The target is an unannotated protein from an Actinomycetes bacterium, or possibly one domain of it.

Target sequence: MDDSLVARVDLKADRKTRTLIVRSAHWEEQRPTDGVERLTAVVRDAAHWRGLENIVVEDWGDASRDLRRALG

Starting nanobody, numbered sequentially along the chain: QVQLQESGGGLVQAGGSLRLSCAASGYTSSINYMGWYRQAPGKEREFVAAIVNGVILLYADSVKGRFTISRDNAKNTVYLQMNSLKPEDTAVYYCAARLRGRPNEYYWGQGTQVTVSS

Modelled complex:
Amino acid sequence: MDDSLVARVDLKADRKTRTLIVRSAHWEEQRPTDGVERLTAVVRDAAHWRGLENIVVEDWGDASRDLRRALG
Amino acid sequence: QVQLQESGGGLVQAGGSLRLSCAASGYTSSINYMGWYRQAPGKEREFVAAIVNGVILLYADSVKGRFTISRDNAKNTVYLQMNSLKPEDTAVYYCAARLRGRPNEYYWGQGTQVTVSS
């Protein structure tokens, strides 16, 4: 059974501000109904495991606004 | 225990390409994160790319558009296609995995050297 890709995210860590910067976020071919929830969880986990307290989402990509709102 | 075996490293000229592979064995049905980190001499190990839950791709900003992470249908092997290589990509590349039930434990491969000459 093939799993369909959901999203692609480009990340940068800013250690001075302890911030995970989401430089871009894009949905893949198919966006599942729960795609925003799944993506948000992954980004929060990424910040947590890298010791970063803050998340900032920049305006590049068709998933960025949904992600920023869900984190917000 | 999860065991990870990397392959595909080597010497390449700037602008060239390499494809890294990482094969996992042991507890593979519990793996929910597979990815790549790299460490250049004198620097800290840094994140490169990962596949989370088999469906979400994460990339470091520095490799966006040049590197592509993927996996095979069996989900036990991940690949890193590295294109447009630059001397600053020179590093030992490590495969990393995490298990669903052990969120604070990384499992690491032995590393494979990638050297990009100008």

All structures here are modeled, so every effect on binding is a prediction rather than a measurement.

## Mutant 1: position 56

Q: How does Ile56→Arg look for binding?

A: Very poor; predicted binding deteriorates sharply from the template, our best design so far. The nanobody's Ile56, in CDR2, rests against Arg38, Leu39 and Val42 on a target helix. With arginine, no reliable complex emerges, plausibly because a positive charge suits neither the greasy patch nor neighboring Arg38.

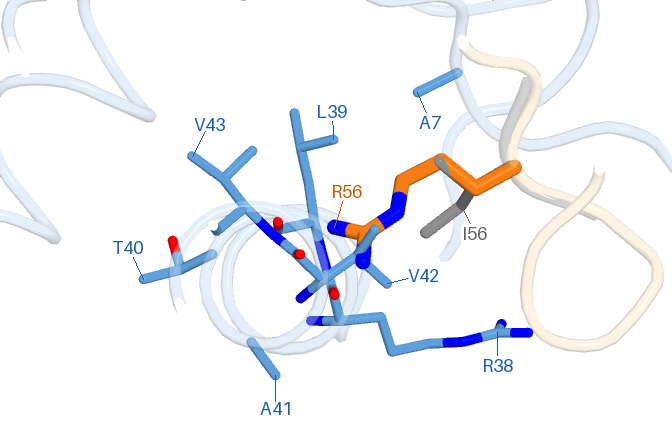
Ile56→Arg laid onto the template's pose near target Arg38, Leu39 and Val42, with the old side chain gray, the new one orange and target residues blue. Each close-up shows one of several predicted models, with close polar atoms joined by dashes; the text follows the consensus of the predictions, so the two can differ.

## Mutant 2: position 54

Q: Is Gly54→Thr a good idea or a bad one?

A: Bad idea; predicted binding drops steeply. Gly54, in CDR2, only grazes the target's Asp3 and Leu5, yet the mutant has no dependable pose. Those contacts explain little, but the loop may need a backbone shape that glycine adopts easily and threonine resists.

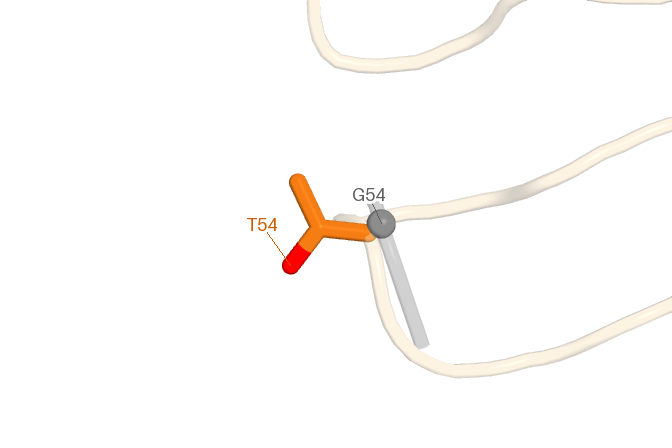
Gly54→Thr, with no target residue close enough to draw.

## Mutant 3: position 103

Q: How does Pro103→Trp bind compared with the template?

A: Far more weakly, by prediction. Pro103, in CDR3, has no lasting target contact, so lost contacts cannot explain why the mutant fails to dock convincingly. Trading a rigid proline for a bulky ring may reshape the loop.

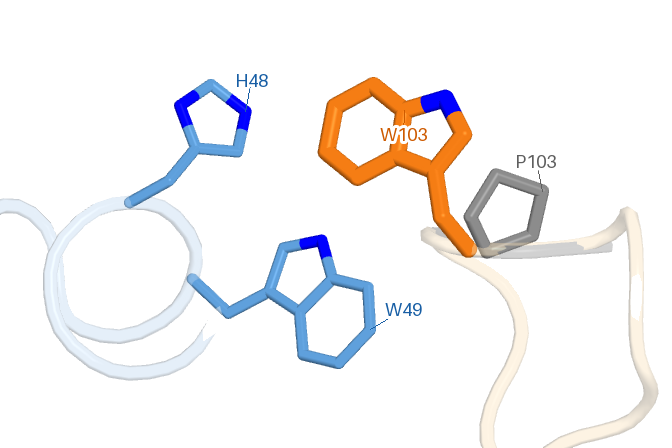
Pro103→Trp laid onto the template's pose near target His48 and Trp49.

## Mutant 4: positions 57, 59 and 98

Q: How does Leu57→Phe/Tyr59→Ile/Arg98→His compare in affinity?

A: It is predicted to fall short of the template. CDR2 positions 57 and 59 keep their backbone hydrogen bonds to Ala7, Val9 and Leu11 on a target strand. Both stop packing against the target's Arg8, though, with Phe57 retaining Leu5 and Ile59 picking up Asp10. In CDR3, His98 leans on the target's Trp49, which arginine only brushed. No single replacement can be blamed.

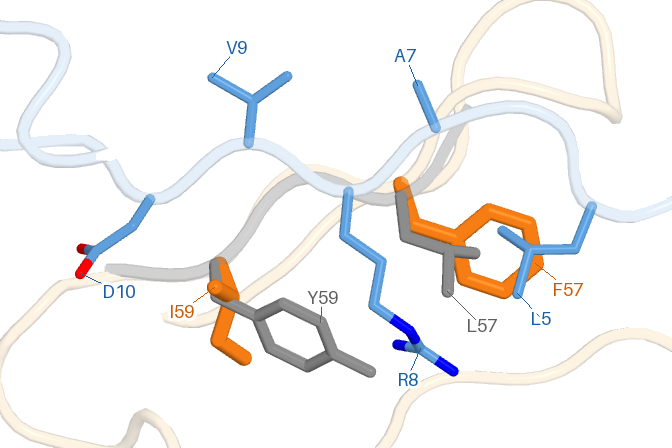
Leu57→Phe/Tyr59→Ile beside target Leu5, Arg8 and Asp10.

## Mutant 5: position 59

Q: What does Tyr59→Pro do for binding?

A: Little, with predicted binding about unchanged. Proline, which has no backbone NH, gives up tyrosine's packing on the target's Arg8 and the backbone bonds to Val9 and Leu11. The pose shifts, perhaps compensating: the nanobody's Gly54 takes over from Val55 in bonding to the target's Val6, and its Asn53 meets the target's Arg38. The template stays.

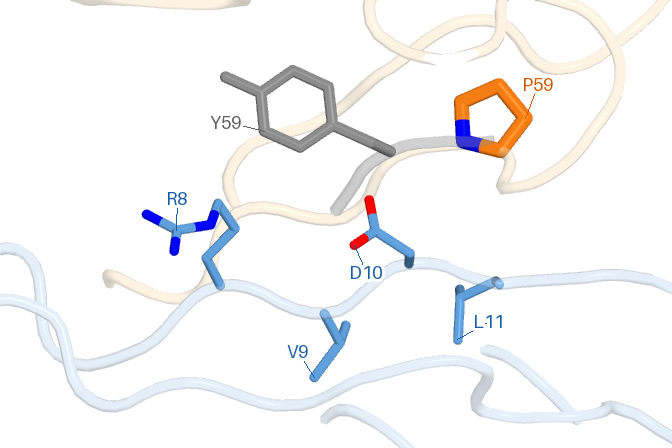
Tyr59→Pro beside target Arg8, Val9, Asp10 and Leu11.

## Mutant 6: positions 57, 59 and 106

Q: Leu57→Ala/Tyr59→Ser/Tyr106→Phe: good idea or bad?

A: Good idea; predicted affinity rises, making this the new template. Both smaller CDR2 residues preserve the backbone pairing. Ala57 still touches the target's Arg8, though not Leu5, while Ser59 trades Arg8 packing for a hydrogen bond to the target's Asp10. In CDR3, Phe106 settles against the target's Trp49, where tyrosine had no stable contact. Any of the three could contribute.

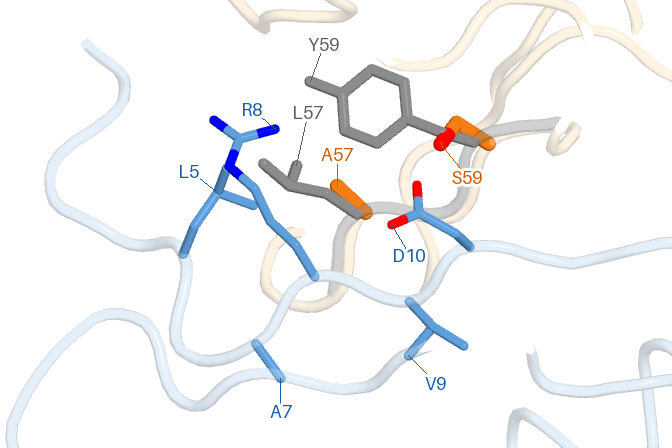
Leu57→Ala/Tyr59→Ser along target Ala7, Arg8, Val9 and Asp10.

## Mutant 7: positions 54, 58 and 59

Q: How well does Gly54→Arg/Leu58→Tyr/Ser59→Ile hold the target?

A: It is predicted to bind much more weakly than the template, with no trustworthy pose. In the template, Gly54's backbone bonds to the target's Ser4, and Leu58 nestles among the target's Val9, Leu11 and Val42, between strand and helix. Tyrosine may crowd that space, but the mutant also loses the glycine and Ser59's bond to the target's Asp10.

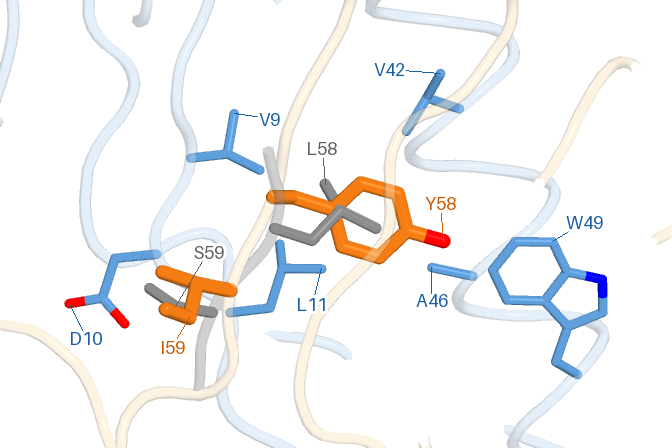
Leu58→Tyr/Ser59→Ile near target Val9, Asp10, Leu11 and Val42.

## Mutant 8: positions 59, 104 and 105

Q: Where does Ser59→Asn/Asn104→Val/Glu105→Leu stand in affinity?

A: It closely matches the template in the predictions and is not carried forward. Asn59 keeps the backbone bonds but drops the hydrogen bond to the target's Asp10. In CDR3, Val104 loses a faint touch on the target's His48, while Leu105 gains packing on Trp49 that glutamate lacked. These effects may be small or may cancel.

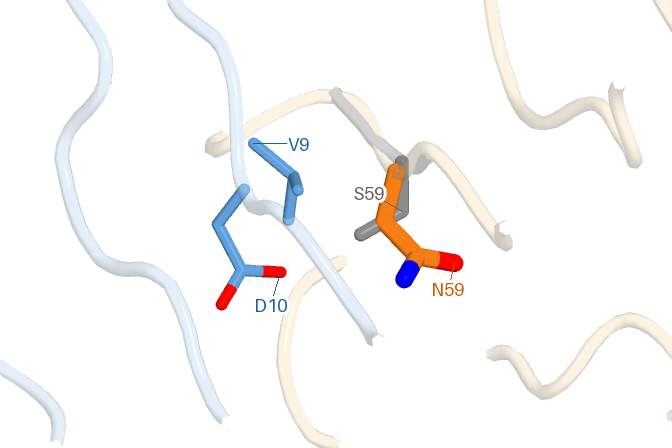
Ser59→Asn beside target Val9 and Asp10.

## Mutant 9: position 57

Q: How does binding look with Ala57→Pro?

A: Very poor; predicted binding falls a long way. Ala57 pairs its backbone with the target's Ala7 and Val9, whereas the mutant finds no convincing pose. Proline cannot donate a backbone hydrogen bond and probably disrupts the pairing here, though it was tolerated at 59.

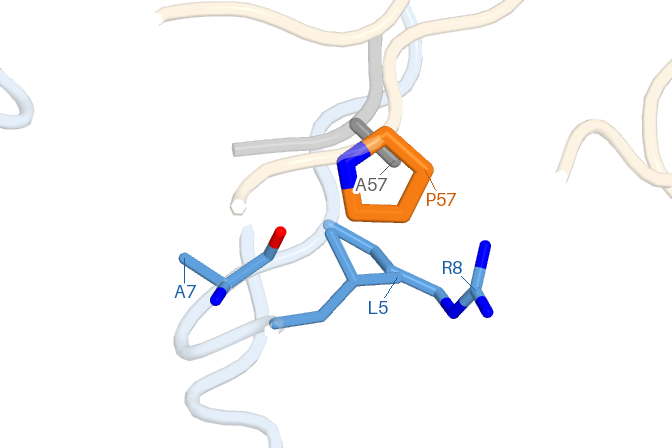
Ala57→Pro laid onto the template's pose near target Leu5, Ala7 and Arg8.

## Mutant 10: position 98

Q: Is Arg98→Pro a good move or a bad one?

A: A bad one; predicted binding drops. In this template Arg98 lies against the target's Trp49, while proline makes no consistent contact, perhaps for lack of reach. Elsewhere, the nanobody's Pro103 gains the target's His48, and its Ala57 loses the target's Arg8.

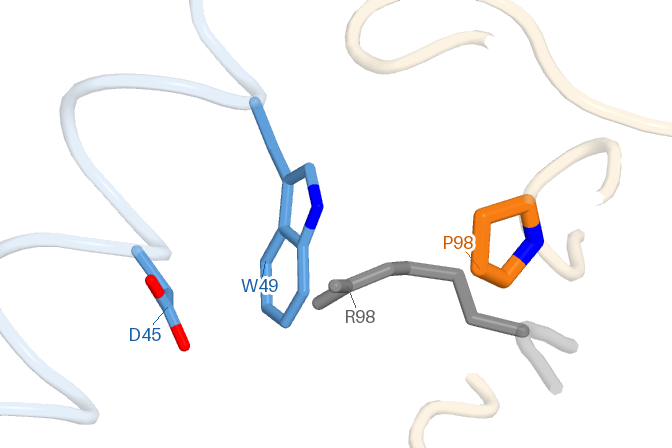
Arg98→Pro near target Asp45 and Trp49.

## Mutant 11: positions 56, 58 and 104

Q: How does Ile56→Phe/Leu58→Tyr/Asn104→Val bind relative to the template?

A: Much more weakly, the modeling suggests, and without a credible pose. Ile56 and Leu58 normally cover the target's Val9, Leu11, Leu39 and Val42, and two aromatic rings may not fit there. Val104 is a less likely culprit, having been tolerated in mutant 8.

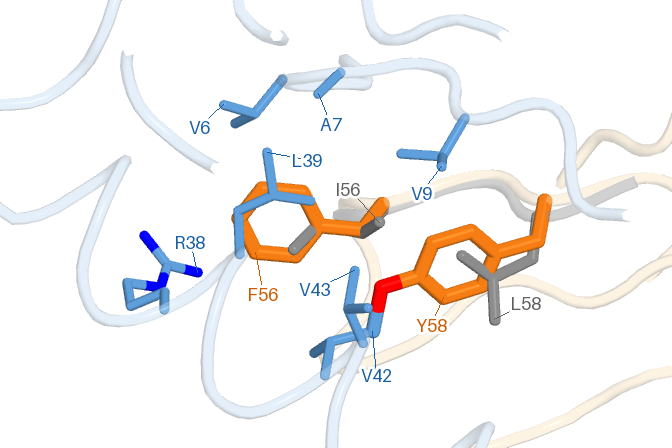
Ile56→Phe/Leu58→Tyr among target Val9, Leu39 and Val42.

## Mutant 12: position 52

Q: How does the affinity of Val52→His compare?

A: Its predicted affinity falls short of the template's. Histidine keeps this CDR2 position's contact with the target's Val42 and adds a hydrogen bond to Asp45, so the contacts alone don't explain the decline. A larger, polar ring may cost more to bury than the bond repays.

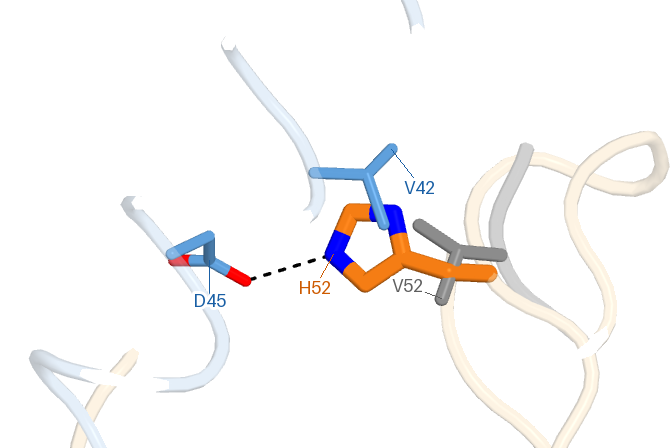
Val52→His beside target Val42 and Asp45.

## Mutant 13: positions 51, 59 and 98

Q: What is the outlook for Ile51→Leu/Ser59→Trp/Arg98→Gln?

A: Bleak; predicted binding deteriorates greatly, and no reliable pose appears. Three contacts are at stake: CDR2's Ile51 with the target's Leu5, Ser59 with its Asp10, and Arg98 with its Trp49. Tryptophan's bulk is a suspect, but tyrosine fitted at 59 originally, so the cause stays open.

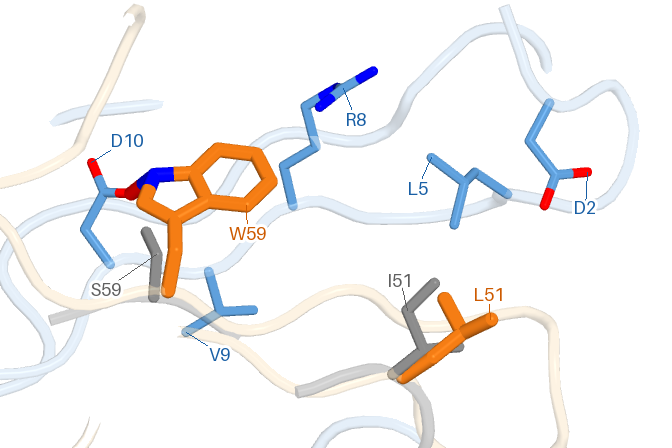
Ile51→Leu/Ser59→Trp near target Leu5, Arg8 and Asp10.

## Mutant 14: positions 56, 59 and 104

Q: Ile56→Asp/Ser59→Gly/Asn104→Pro: good idea or bad?

A: Bad idea; predicted binding plunges, leaving no dependable complex. Aspartate puts a charge where Ile56 met the target's Leu39 and Val42, a likely penalty given mutant 1. Gly59 may also loosen the paired strand, and Pro104 may bend CDR3 near the target's His48.

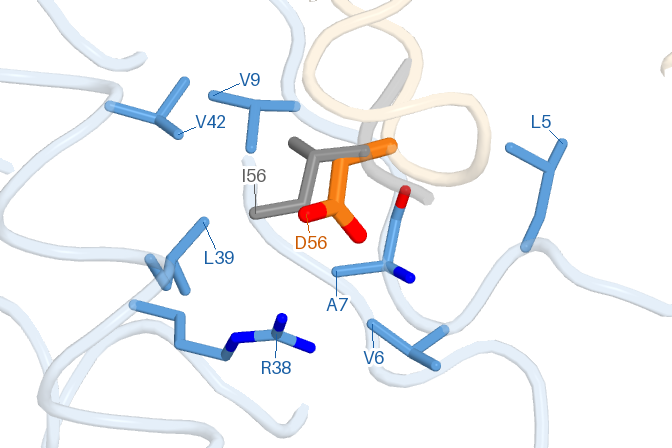
Ile56→Asp laid onto the template's pose near target Arg38, Leu39 and Val42.

## Mutant 15: positions 33, 59 and 98

Q: How does Tyr33→Leu/Ser59→Thr/Arg98→Leu bind compared with the template?

A: It is predicted to bind more tightly and becomes the template. Leu33, in CDR1, packs against the target's Trp49, where tyrosine had no regular contact, and Leu98 keeps arginine's contact with that ring. Thr59 loses the bond to the target's Asp10 but maintains the backbone pairing, which suits a strand-favoring residue. The nanobody's Asn53 also gains a hydrogen bond to the target's Arg38. Better coverage of Trp49 is a plausible reason, though no replacement is isolated.

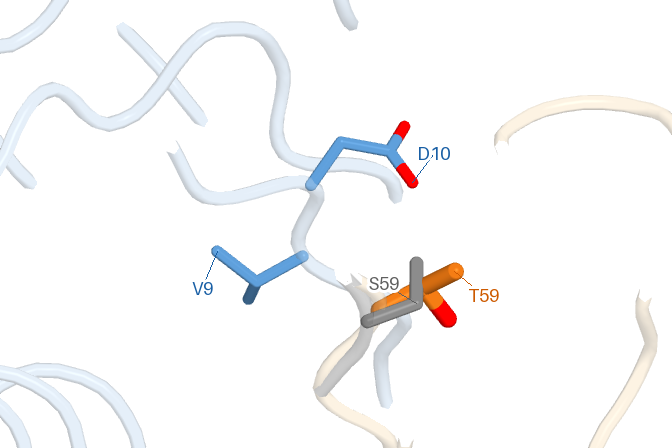
Ser59→Thr beside target Val9 and Asp10.

## Mutant 16: positions 33, 52 and 104

Q: How does Leu33→Ile/Val52→Arg/Asn104→His fare in affinity?

A: It falls far short of the template in the predictions and cannot be placed with confidence. In the template, Leu33 and Val52 both touch the target's Trp49, Val52 also meets Val42, and Asn104 skims the target's His48 and Trp49. A long, charged residue at 52 may spoil this nonpolar cluster, echoing mutant 12, but the other replacements could share the blame.

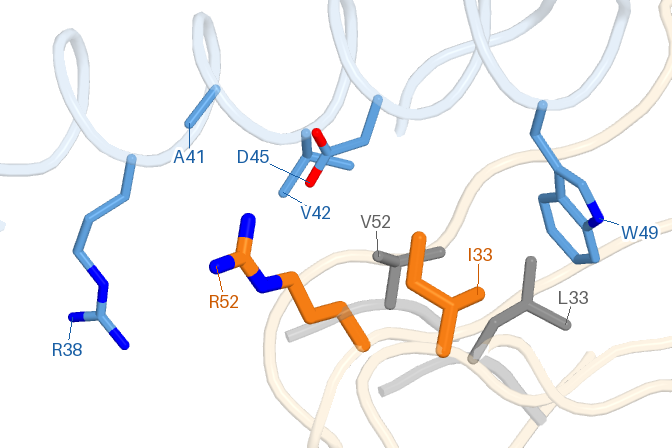
Leu33→Ile/Val52→Arg near target Val42, Asp45 and Trp49.

## Mutant 17: position 98

Q: How does Leu98→Arg look for binding?

A: Promising: predicted binding improves, and the replacement is kept. The restored arginine trades leucine's packing on the target's Trp49 for a salt bridge with Asp45, while the nanobody's Asn53 loses its bond to the target's Arg38. With Leu33 and Phe106 covering Trp49, position 98 may be better spent on a charge pair. This also suggests that mutant 15 gained through Leu33, Thr59 or both, despite Leu98.

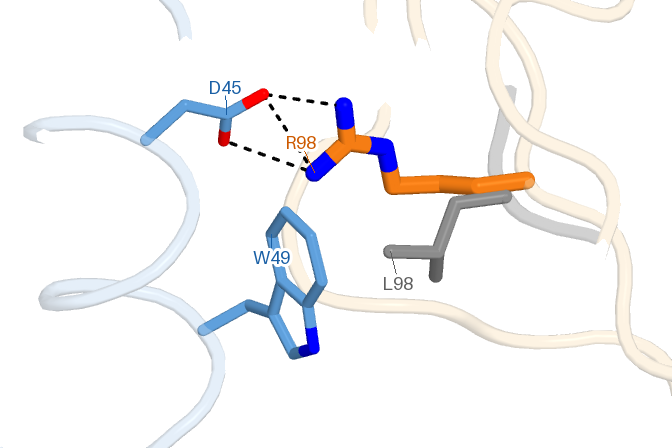
Leu98→Arg beside target Asp45 and Trp49.

## What the predictions favor

Mutant 17 is the best design overall. It carries Tyr33→Leu/Leu57→Ala/Tyr59→Thr/Tyr106→Phe, has a confidently modeled interface and is predicted to bind far better than the starting nanobody.

Its sequence: QVQLQESGGGLVQAGGSLRLSCAASGYTSSINLMGWYRQAPGKEREFVAAIVNGVIALTADSVKGRFTISRDNAKNTVYLQMNSLKPEDTAVYYCAARLRGRPNEFYWGQGTQVTVSS

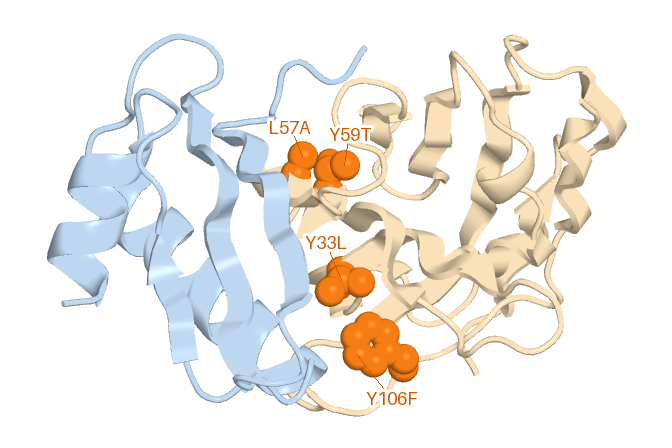
The whole final complex, with the target pale blue, the nanobody pale orange and side chains that differ from the start as orange spheres.

The predictions favor a CDR2 that pairs its backbone with the target's Val6, Ala7, Val9 and Leu11. The best design does this with alanine at 57 and threonine at 59, although 59 accepts varied side chains. Alongside, they favor moderate aliphatic residues, the nanobody's Val52, Ile56 and Leu58, against the hydrophobic patch centered on the target's Val42.

The target's Trp49 appears to welcome nonpolar neighbors such as the nanobody's Leu33 and Phe106, with arginine at 98 free to pair with the target's Asp45. The framework adds salt bridges, from Asp61 to the target's Arg23 and from Lys64 to the target's Asp10, though neither position was varied.

The predictions argue against a charge at 56, histidine at 52, proline at 57 or 98, and replacing Gly54 or Pro103. Aromatic rings at 56 and 58 and arginine at 52 also look risky, but were tried only alongside other replacements.